Our target is an LXG domain-containing protein from Bacillales, and the sequence we use may be just one domain of it. The site is mostly helical, a long hydrophobic surface with charged residues along its edges.

Here is the target: MSLNVFLGEIDAQSESMVASYHDMIEAMEGLMRAVNEFAFDRELQGKTYDSAKQYFAVTYRPLAQGMICLCEELIRQNQAFPQKFRADVATTDVIENEVRNQIRQLDTQI

And here is our starting minibinder, 89 residues long: QSMSKLSKLLLSIAKLTSFSSKLVKEAYGINAFDEVSDEEKKEIKKKLKEKKEKENGGIKISDETVDEVYDKMKKSGFSNKIIEKLANR

Computed backbone of the complex, before any changes:
């Protein structure tokens, strides 16, 4: 596997993961809307239904919000990694090219 | 109509369940070193309480409710770092 093919695979994986995290954020925003629609429904009334509405708001709204925060942090980390890896690789490429040129010069002298 | 709202809610909860197991592995570095002092935990809960009261139109929320929310998030695998990030958002 060439270095350029490997760098392309890292970029593709990072982009795919970031897209997946954005889809999850959208789904969790949808969950919060669904909680609100159920919790503010006026057709279902009584202590049992009011308890169920409160249960979903207390339990699932914070979980959805936590998932969004987690996805946002994962996006941030996935966007930073390819940039740092390329910077490290670019330094290595300069060193390798210089070594290869010195080897080539020695070979022609023999 | 109301049953349709419940069905949409249950479907959305299934998506949450499906995503959580995937993200636990991917979030390993974020969740590492999740030890906080008792004072730091108290501060995180205070911020979480303030955030939920703001979202609830200023309606006061009991410390027991905040403890329940915090405990459910911890049981679901969220680190104190993520809970604090949520509380500051």
């Amino acid at each position: 596997m060439s270095l350029n093919v490997f760098l392309g695979e890292i970029d593709a994986q990072s982009e795919s993961m970031v897209a997946s995290y954005h889809d999850m954020i959208e789904a969790m925003e949808g969950l919060m809307r669904a909680v609100n629609e159920f919790a503010f429904d006026r057709e279902l009334q009584g202590k049992t239904y009011d308890s169920a509405k409160q249960y979903f708001a207390v339990t699932y709204r914070p979980l959805a919000q936590g998932m969004i925060c987690l996805c946002e942090e994962l996006i941030r980390q996935n966007q930073a990694f390819p940039q740092k890896f390329r910077a490290d690789v670019a330094t290595t490429d300069v060193i390798e090219n210089e070594v290869r040129n010195q080897i080539r010069q020695l070979d022609t002298q023999i | 109509q109301s049953m349709s709202k419940l069905s949409k809610l249950l479907l959305s909860i299934a998506k949450l369940t499906s995503f959580s197991s995937k993200l636990v592995k991917e979030a390993y570095g974020i969740n590492a070193f999740d030890e906080v002092s008792d004072e730091e935990k108290k501060e995180i809960k205070k911020k979480l309480k303030e955030k939920k009261e703001k979202e609830n139109g200023g309606i006061k929320i009991s410390d027991e409710t905040v403890d329940e929310v915090y405990d459910k998030m911890k049981k679901s695998g969220f680190s104190n770092k993520i809970i604090e990030k949520l509380a500051n958002r």

The binder lays its first helix along the site, with further contacts from three more helices and their loops. We compare each variant with the reference, the best design so far. All the structures and binding changes you will see are computed by a model, and none is measured.

## Variant 1: S76F

We begin in helix 3 with S76F, where the binder's serine only grazes target Leu63. The mutation is predicted to stabilize the complex, and this variant becomes the reference. Phe76 rests against Leu63, so the ring probably covers hydrophobic surface that serine leaves open.

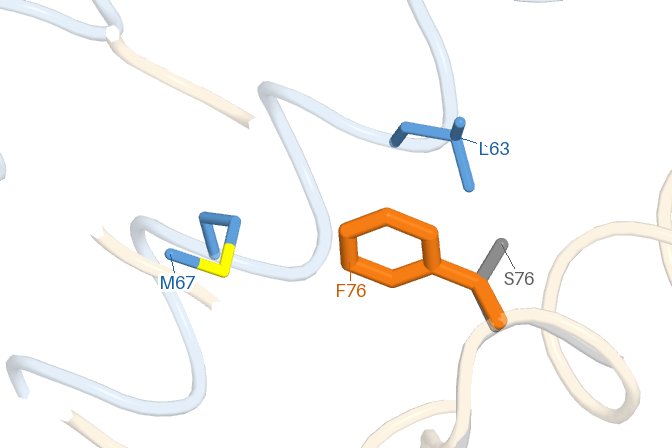
S76F beside target Leu63 and Met67, with the old side chain gray, the new one orange and target residues blue. In every panel, a dashed line is a polar contact in that particular model; some don't hold up in repeat predictions, and the text doesn't count them.

## Variant 2: S12V and M73W

S12V changes a helix 1 serine lying against target Leu31, and M73W a helix 3 methionine against target Pro62. The result is a far poorer predicted binder, so we keep the reference. The model cannot place this variant reliably. Either larger side chain might crowd the interface, but we cannot tell which.

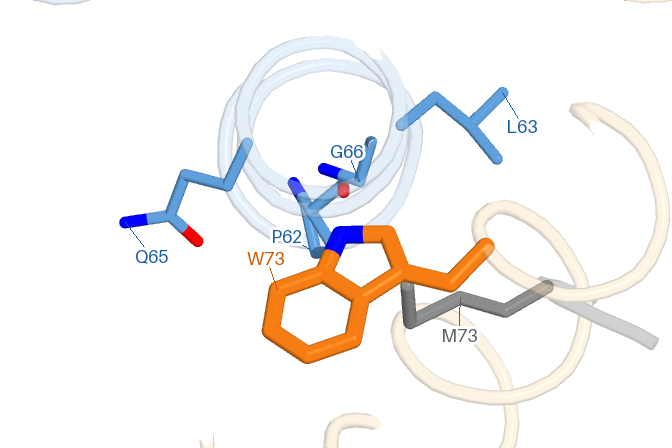
M73W laid onto the reference pose, with target Pro62, Leu63, Gln65 and Gly66.

## Variant 3: K85I

In helix 4, K85I replaces a lysine that touches target Cys69 and forms a salt bridge with target Glu73. It is predicted to destabilize the complex, and we leave it behind. Ile85 hardly reaches either partner. Some contacts appear elsewhere, but losing the charge pair seems to matter more.

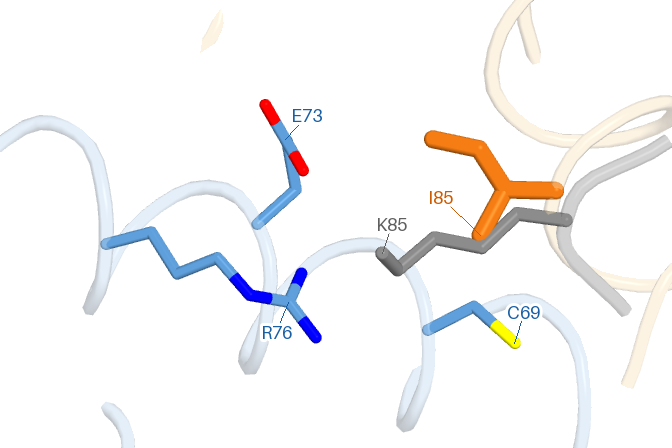
K85I with target Cys69, Glu73 and Arg76.

## Variant 4: I13L and F78W

I13L alters a helix 1 residue that meets target Phe56 and Tyr60. F78W alters a loop residue nestled among target Leu63, Gly66, Met67 and Leu70. Together they are predicted to destabilize the complex severely, and neither is kept. No trustworthy pose emerges. Both mutations preserve hydrophobicity, so the difficulty may lie in shape, whether leucine's branching or tryptophan's bulk.

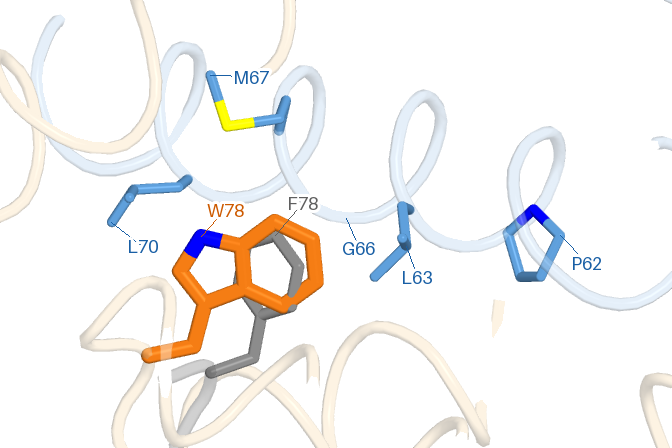
F78W among target Pro62, Leu63, Gly66, Met67 and Leu70.

## Variant 5: L16V and R89K

Next come L16V and R89K. Binder Leu16, midway along helix 1, contacts target Met28, Leu31, Tyr60, Leu63 and Met67, while the binder's terminal Arg89 pairs with target Glu72. This is a much poorer predicted binder, and the reference stands. Its placement is too uncertain to read contacts from. Since lysine keeps the charge, we might suspect valine's shorter reach, though the two are not separated.

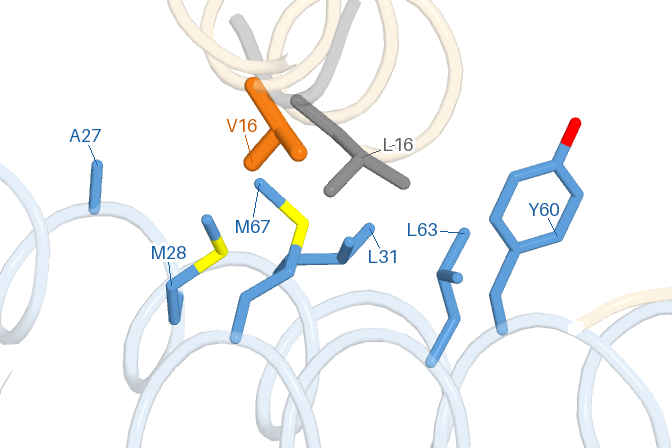
L16V surrounded by target Met28, Leu31, Tyr60, Leu63 and Met67.

## Variant 6: K85Y and R89Y

K85Y and R89Y put tyrosines at the binder's C-terminal end, replacing the salt bridge partners of target Glu73 and Glu72, respectively. The pair is predicted to destabilize the complex greatly, so we drop it. The model finds no convincing arrangement. Plausibly, neutral rings cannot substitute for positive charges at this acidic patch.

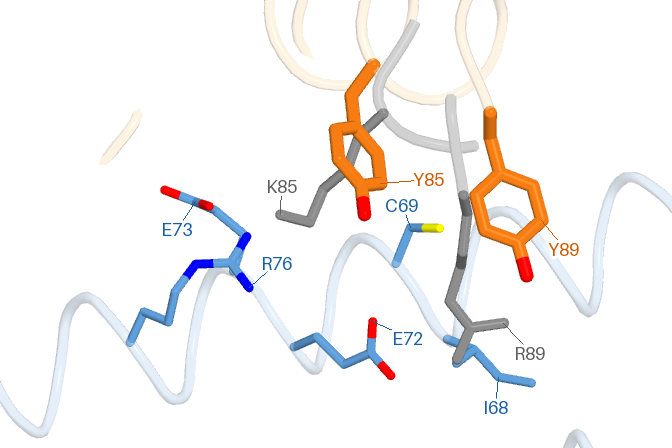
K85Y and R89Y near target Cys69, Glu72, Glu73 and Arg76.

## Variant 7: L9R and F33D

Now take L9R and F33D. Binder Leu9, in helix 1, sits against target Ala34, Val35, Phe38 and Phe56, whereas binder Phe33, in a loop, has no consistent target partner. We get a far poorer predicted binder and retain the reference. There is no dependable pose to inspect. Burying arginine's charge in a hydrophobic patch is a likely cost, although F33D could also disturb the binder's own fold.

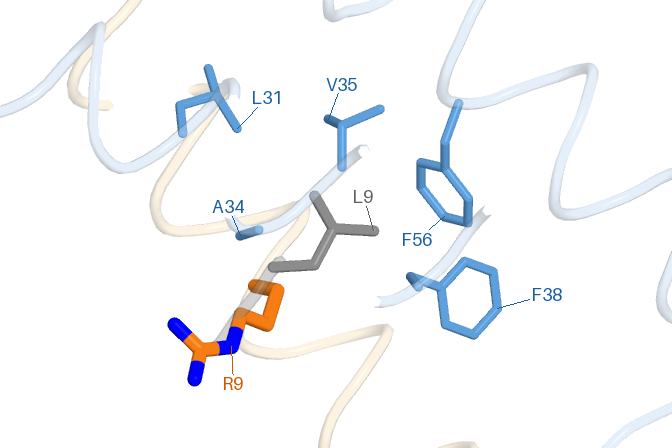
L9R laid onto the reference pose, with target Leu31, Ala34, Val35, Phe38 and Phe56.

## Variant 8: K72H and L86V

K72H replaces a helix 3 lysine that hydrogen bonds to target Thr59, and L86V a helix 4 leucine touching target Gln65 and Cys69. This variant is a better predicted binder, and both mutations go forward. His72 now leans on Thr59, and Val86 keeps both neighbors. Elsewhere, binder Lys8 gains a salt bridge to target Glu37, and binder Lys52 meets target Pro62. The benefit may come from a subtle resettling of the interface, which we cannot assign to either mutation.

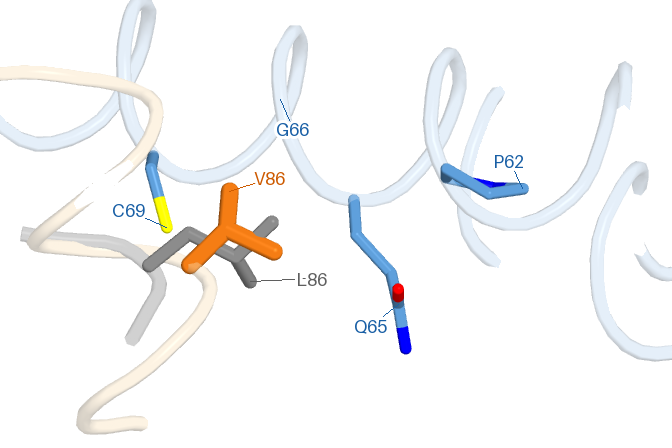
L86V with target Pro62, Gln65, Gly66 and Cys69.

## Variant 9: K8L and K22L

K8L and K22L exchange two helix 1 lysines. The first pairs with target Glu37, and the second hydrogen bonds to target Ser20 and touches target Met24. Predicted binding is essentially unchanged, so the reference stays. Leu8 finds target Ala34, while Leu22 makes no lasting contact with the target. Gains and losses, here and nearby, may roughly cancel.

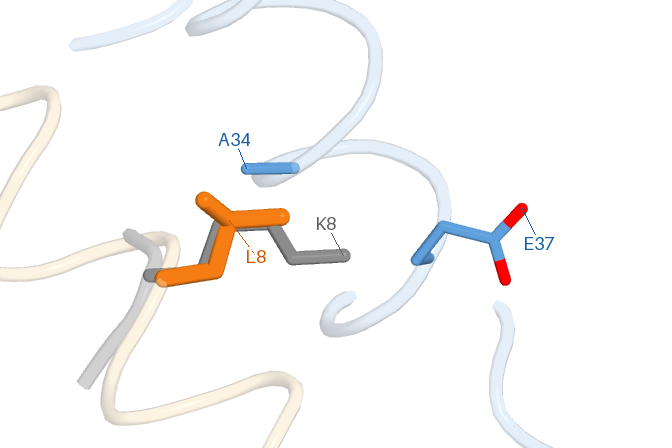
K8L beside target Ala34 and Glu37.

## Variant 10: E26Y and R89Q

E26Y changes a helix 1 glutamate that lies against target Tyr21 and hydrogen bonds to it. R89Q changes the partner of target Glu72. The combination is predicted to destabilize the complex and is set aside. Tyr26 contacts target Leu74, and Gln89 contacts target Cys69, while binder Lys8 and Lys22 lose their partners. The missing polar interactions, including the Glu72 salt bridge, could explain the decline.

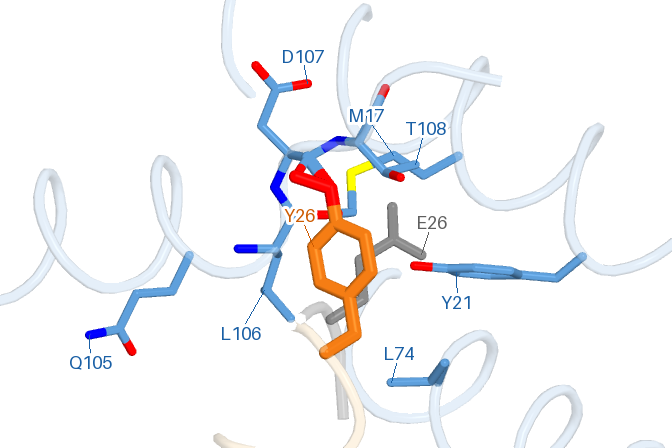
E26Y with target residues including Met17, Tyr21 and Leu74.

## Variant 11: S20I and V69Y

S20I replaces a helix 1 serine that just brushes target Met67, and V69Y a helix 3 valine resting on target Val58 and Pro62. This is a far poorer predicted binder, and we keep neither mutation. Ile20 finds no regular partner. Tyr69 retains Pro62 and hydrogen bonds to target Gln65, while binder Lys52 loses both of those residues. Tyrosine may be displacing its neighbor, though the contacts hardly explain so large a drop.

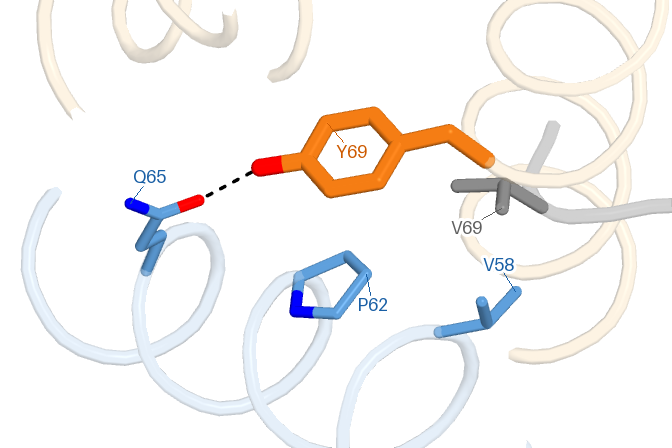
V69Y with target Val58, Pro62 and Gln65.

## Variant 12: S2K and E26S

S2K and E26S sit toward opposite ends of helix 1. Binder Ser2 hydrogen bonds to target Asp41 and Glu43 and touches Leu44 in the same loop, and binder Glu26 bonds to target Tyr21. The predicted stability is about the same, and the reference holds. Lys2 keeps only Leu44, and Ser26 skims target Tyr21 and Leu74. Those hydrogen bonds appear dispensable, perhaps because water competes for them at the rim.

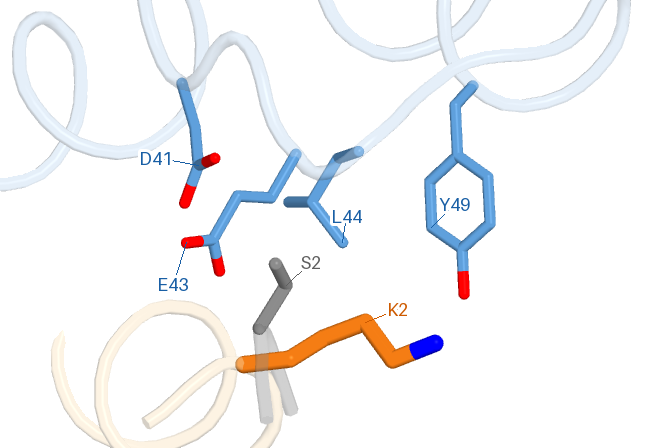
S2K near target Asp41, Glu43, Leu44 and Tyr49.

## Variant 13: K22L and T65N

Here K22L comes with T65N. Binder Lys22 contacts target Ser20 and Met24, and binder Thr65, in helix 3, has only a glancing contact with target Val58. The pair is predicted to destabilize the complex sharply and goes no further. The model cannot settle on a binding mode. K22L was tolerated alongside K8L, which points toward T65N or this particular combination, but the contacts offer no clear cause.

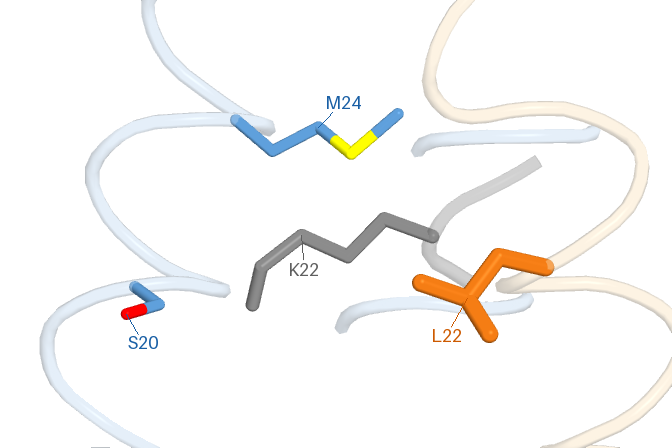
K22L beside target Ser20 and Met24.

## Variant 14: K52I and F78M

K52I replaces a helix 2 lysine that touches target Pro62 and hydrogen bonds to target Gln65. F78M replaces the loop ring contacting target Leu63, Gly66, Met67 and Leu70. These mutations are predicted to stabilize the complex, giving us a new reference. Ile52 covers target Val58 and Pro62, and Met78 retains Leu63 and Gly66. Among other shifts, binder Ile30 reaches Leu70, binder Asn56 bonds to target Arg61, and binder Lys22 loses its contacts. A better hydrophobic fit may be responsible, but neither mutation is tested alone.

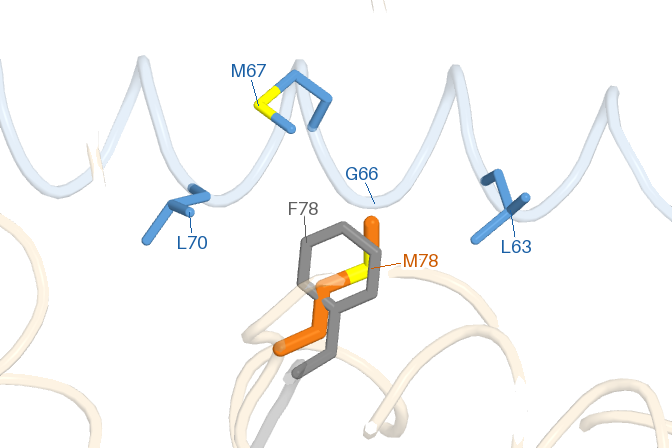
F78M with target Leu63, Gly66, Met67 and Leu70.

## Variant 15: K5R

K5R changes a helix 1 lysine that lies against target Glu37 and forms a salt bridge with target Asp41. It is a comparable predicted binder, so we stay with lysine. Arg5 makes the same contacts, suggesting that either positive side chain serves here.

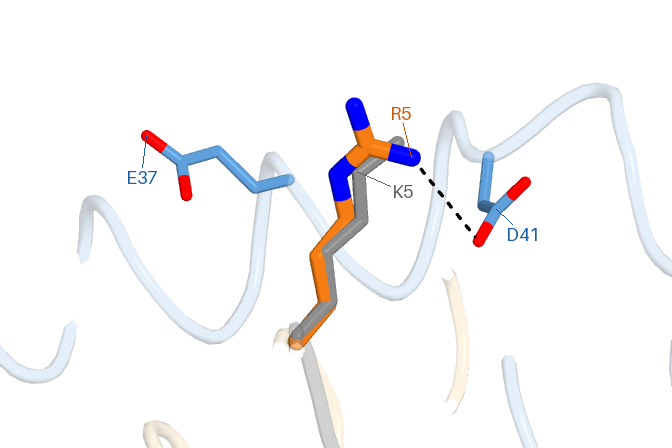
K5R beside target Glu37 and Asp41.

## Variant 16: L16S and F19R

L16S and F19R change neighboring turns of helix 1. Binder Leu16 reaches target Met28, Leu31, Tyr60, Leu63 and Met67, and binder Phe19 covers target Met24, Ala27, Met28 and Met67. The variant is a poorer predicted binder and is not adopted. Ser16 scarcely meets Met28 and Leu31, and Arg19 holds only Met24. The polar replacements probably leave this hydrophobic stretch poorly filled.

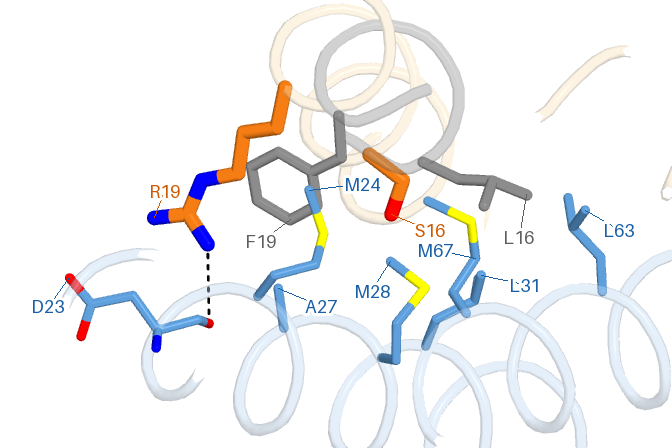
L16S and F19R with target residues including Met24, Ala27, Met28, Leu31 and Met67.

## What this target wants

Our best design is variant 14, which carries K52I, K72H, S76F, F78M and L86V and is a far better predicted binder than the start.

Here is its sequence: QSMSKLSKLLLSIAKLTSFSSKLVKEAYGINAFDEVSDEEKKEIKKKLKEKIEKENGGIKISDETVDEVYDHMKKFGMSNKIIEKVANR

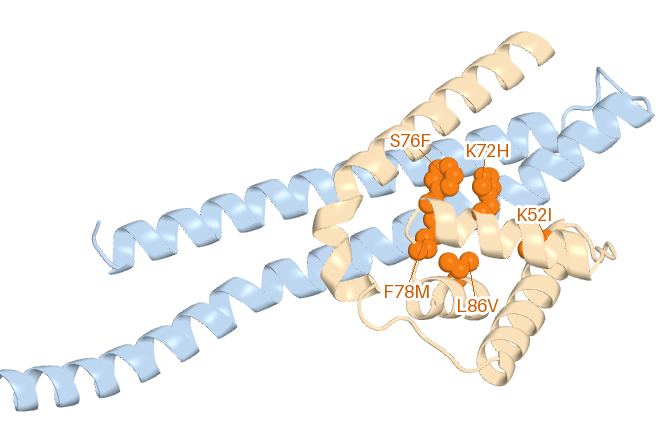
The final complex, with the target pale blue, the binder pale orange and side chains that differ from the start as orange spheres.

So what do the predictions favor? They favor a hydrophobic face on binder helix 1, with Leu9, Ile13, Leu16 and Phe19 at its center and Leu23 and Ile30 extending it. Alongside, they favor phenylalanine over serine at binder position 76, against target Leu63, the one gain isolated by a single mutation. Binder Ile52 with Met78, and His72 with Val86, are favored as pairs, covering the target from Val58 to Cys69.

At the acidic edges, the predictions favor positive side chains: binder Lys85 for target Glu73, probably binder Arg89 for target Glu72, and either lysine or arginine at binder position 5 for target Asp41. The polar contacts at binder positions 2, 8 and 26 look more negotiable.

They disfavor removing the charge at binder position 85. With the caution that the evidence comes from paired mutations, they also disfavor putting charge into the hydrophobic face, shortening Leu16, and introducing larger aromatic rings at binder positions 69, 73 and 78. Extra bulk seems most useful where a small side chain leaves hydrophobic target surface uncovered.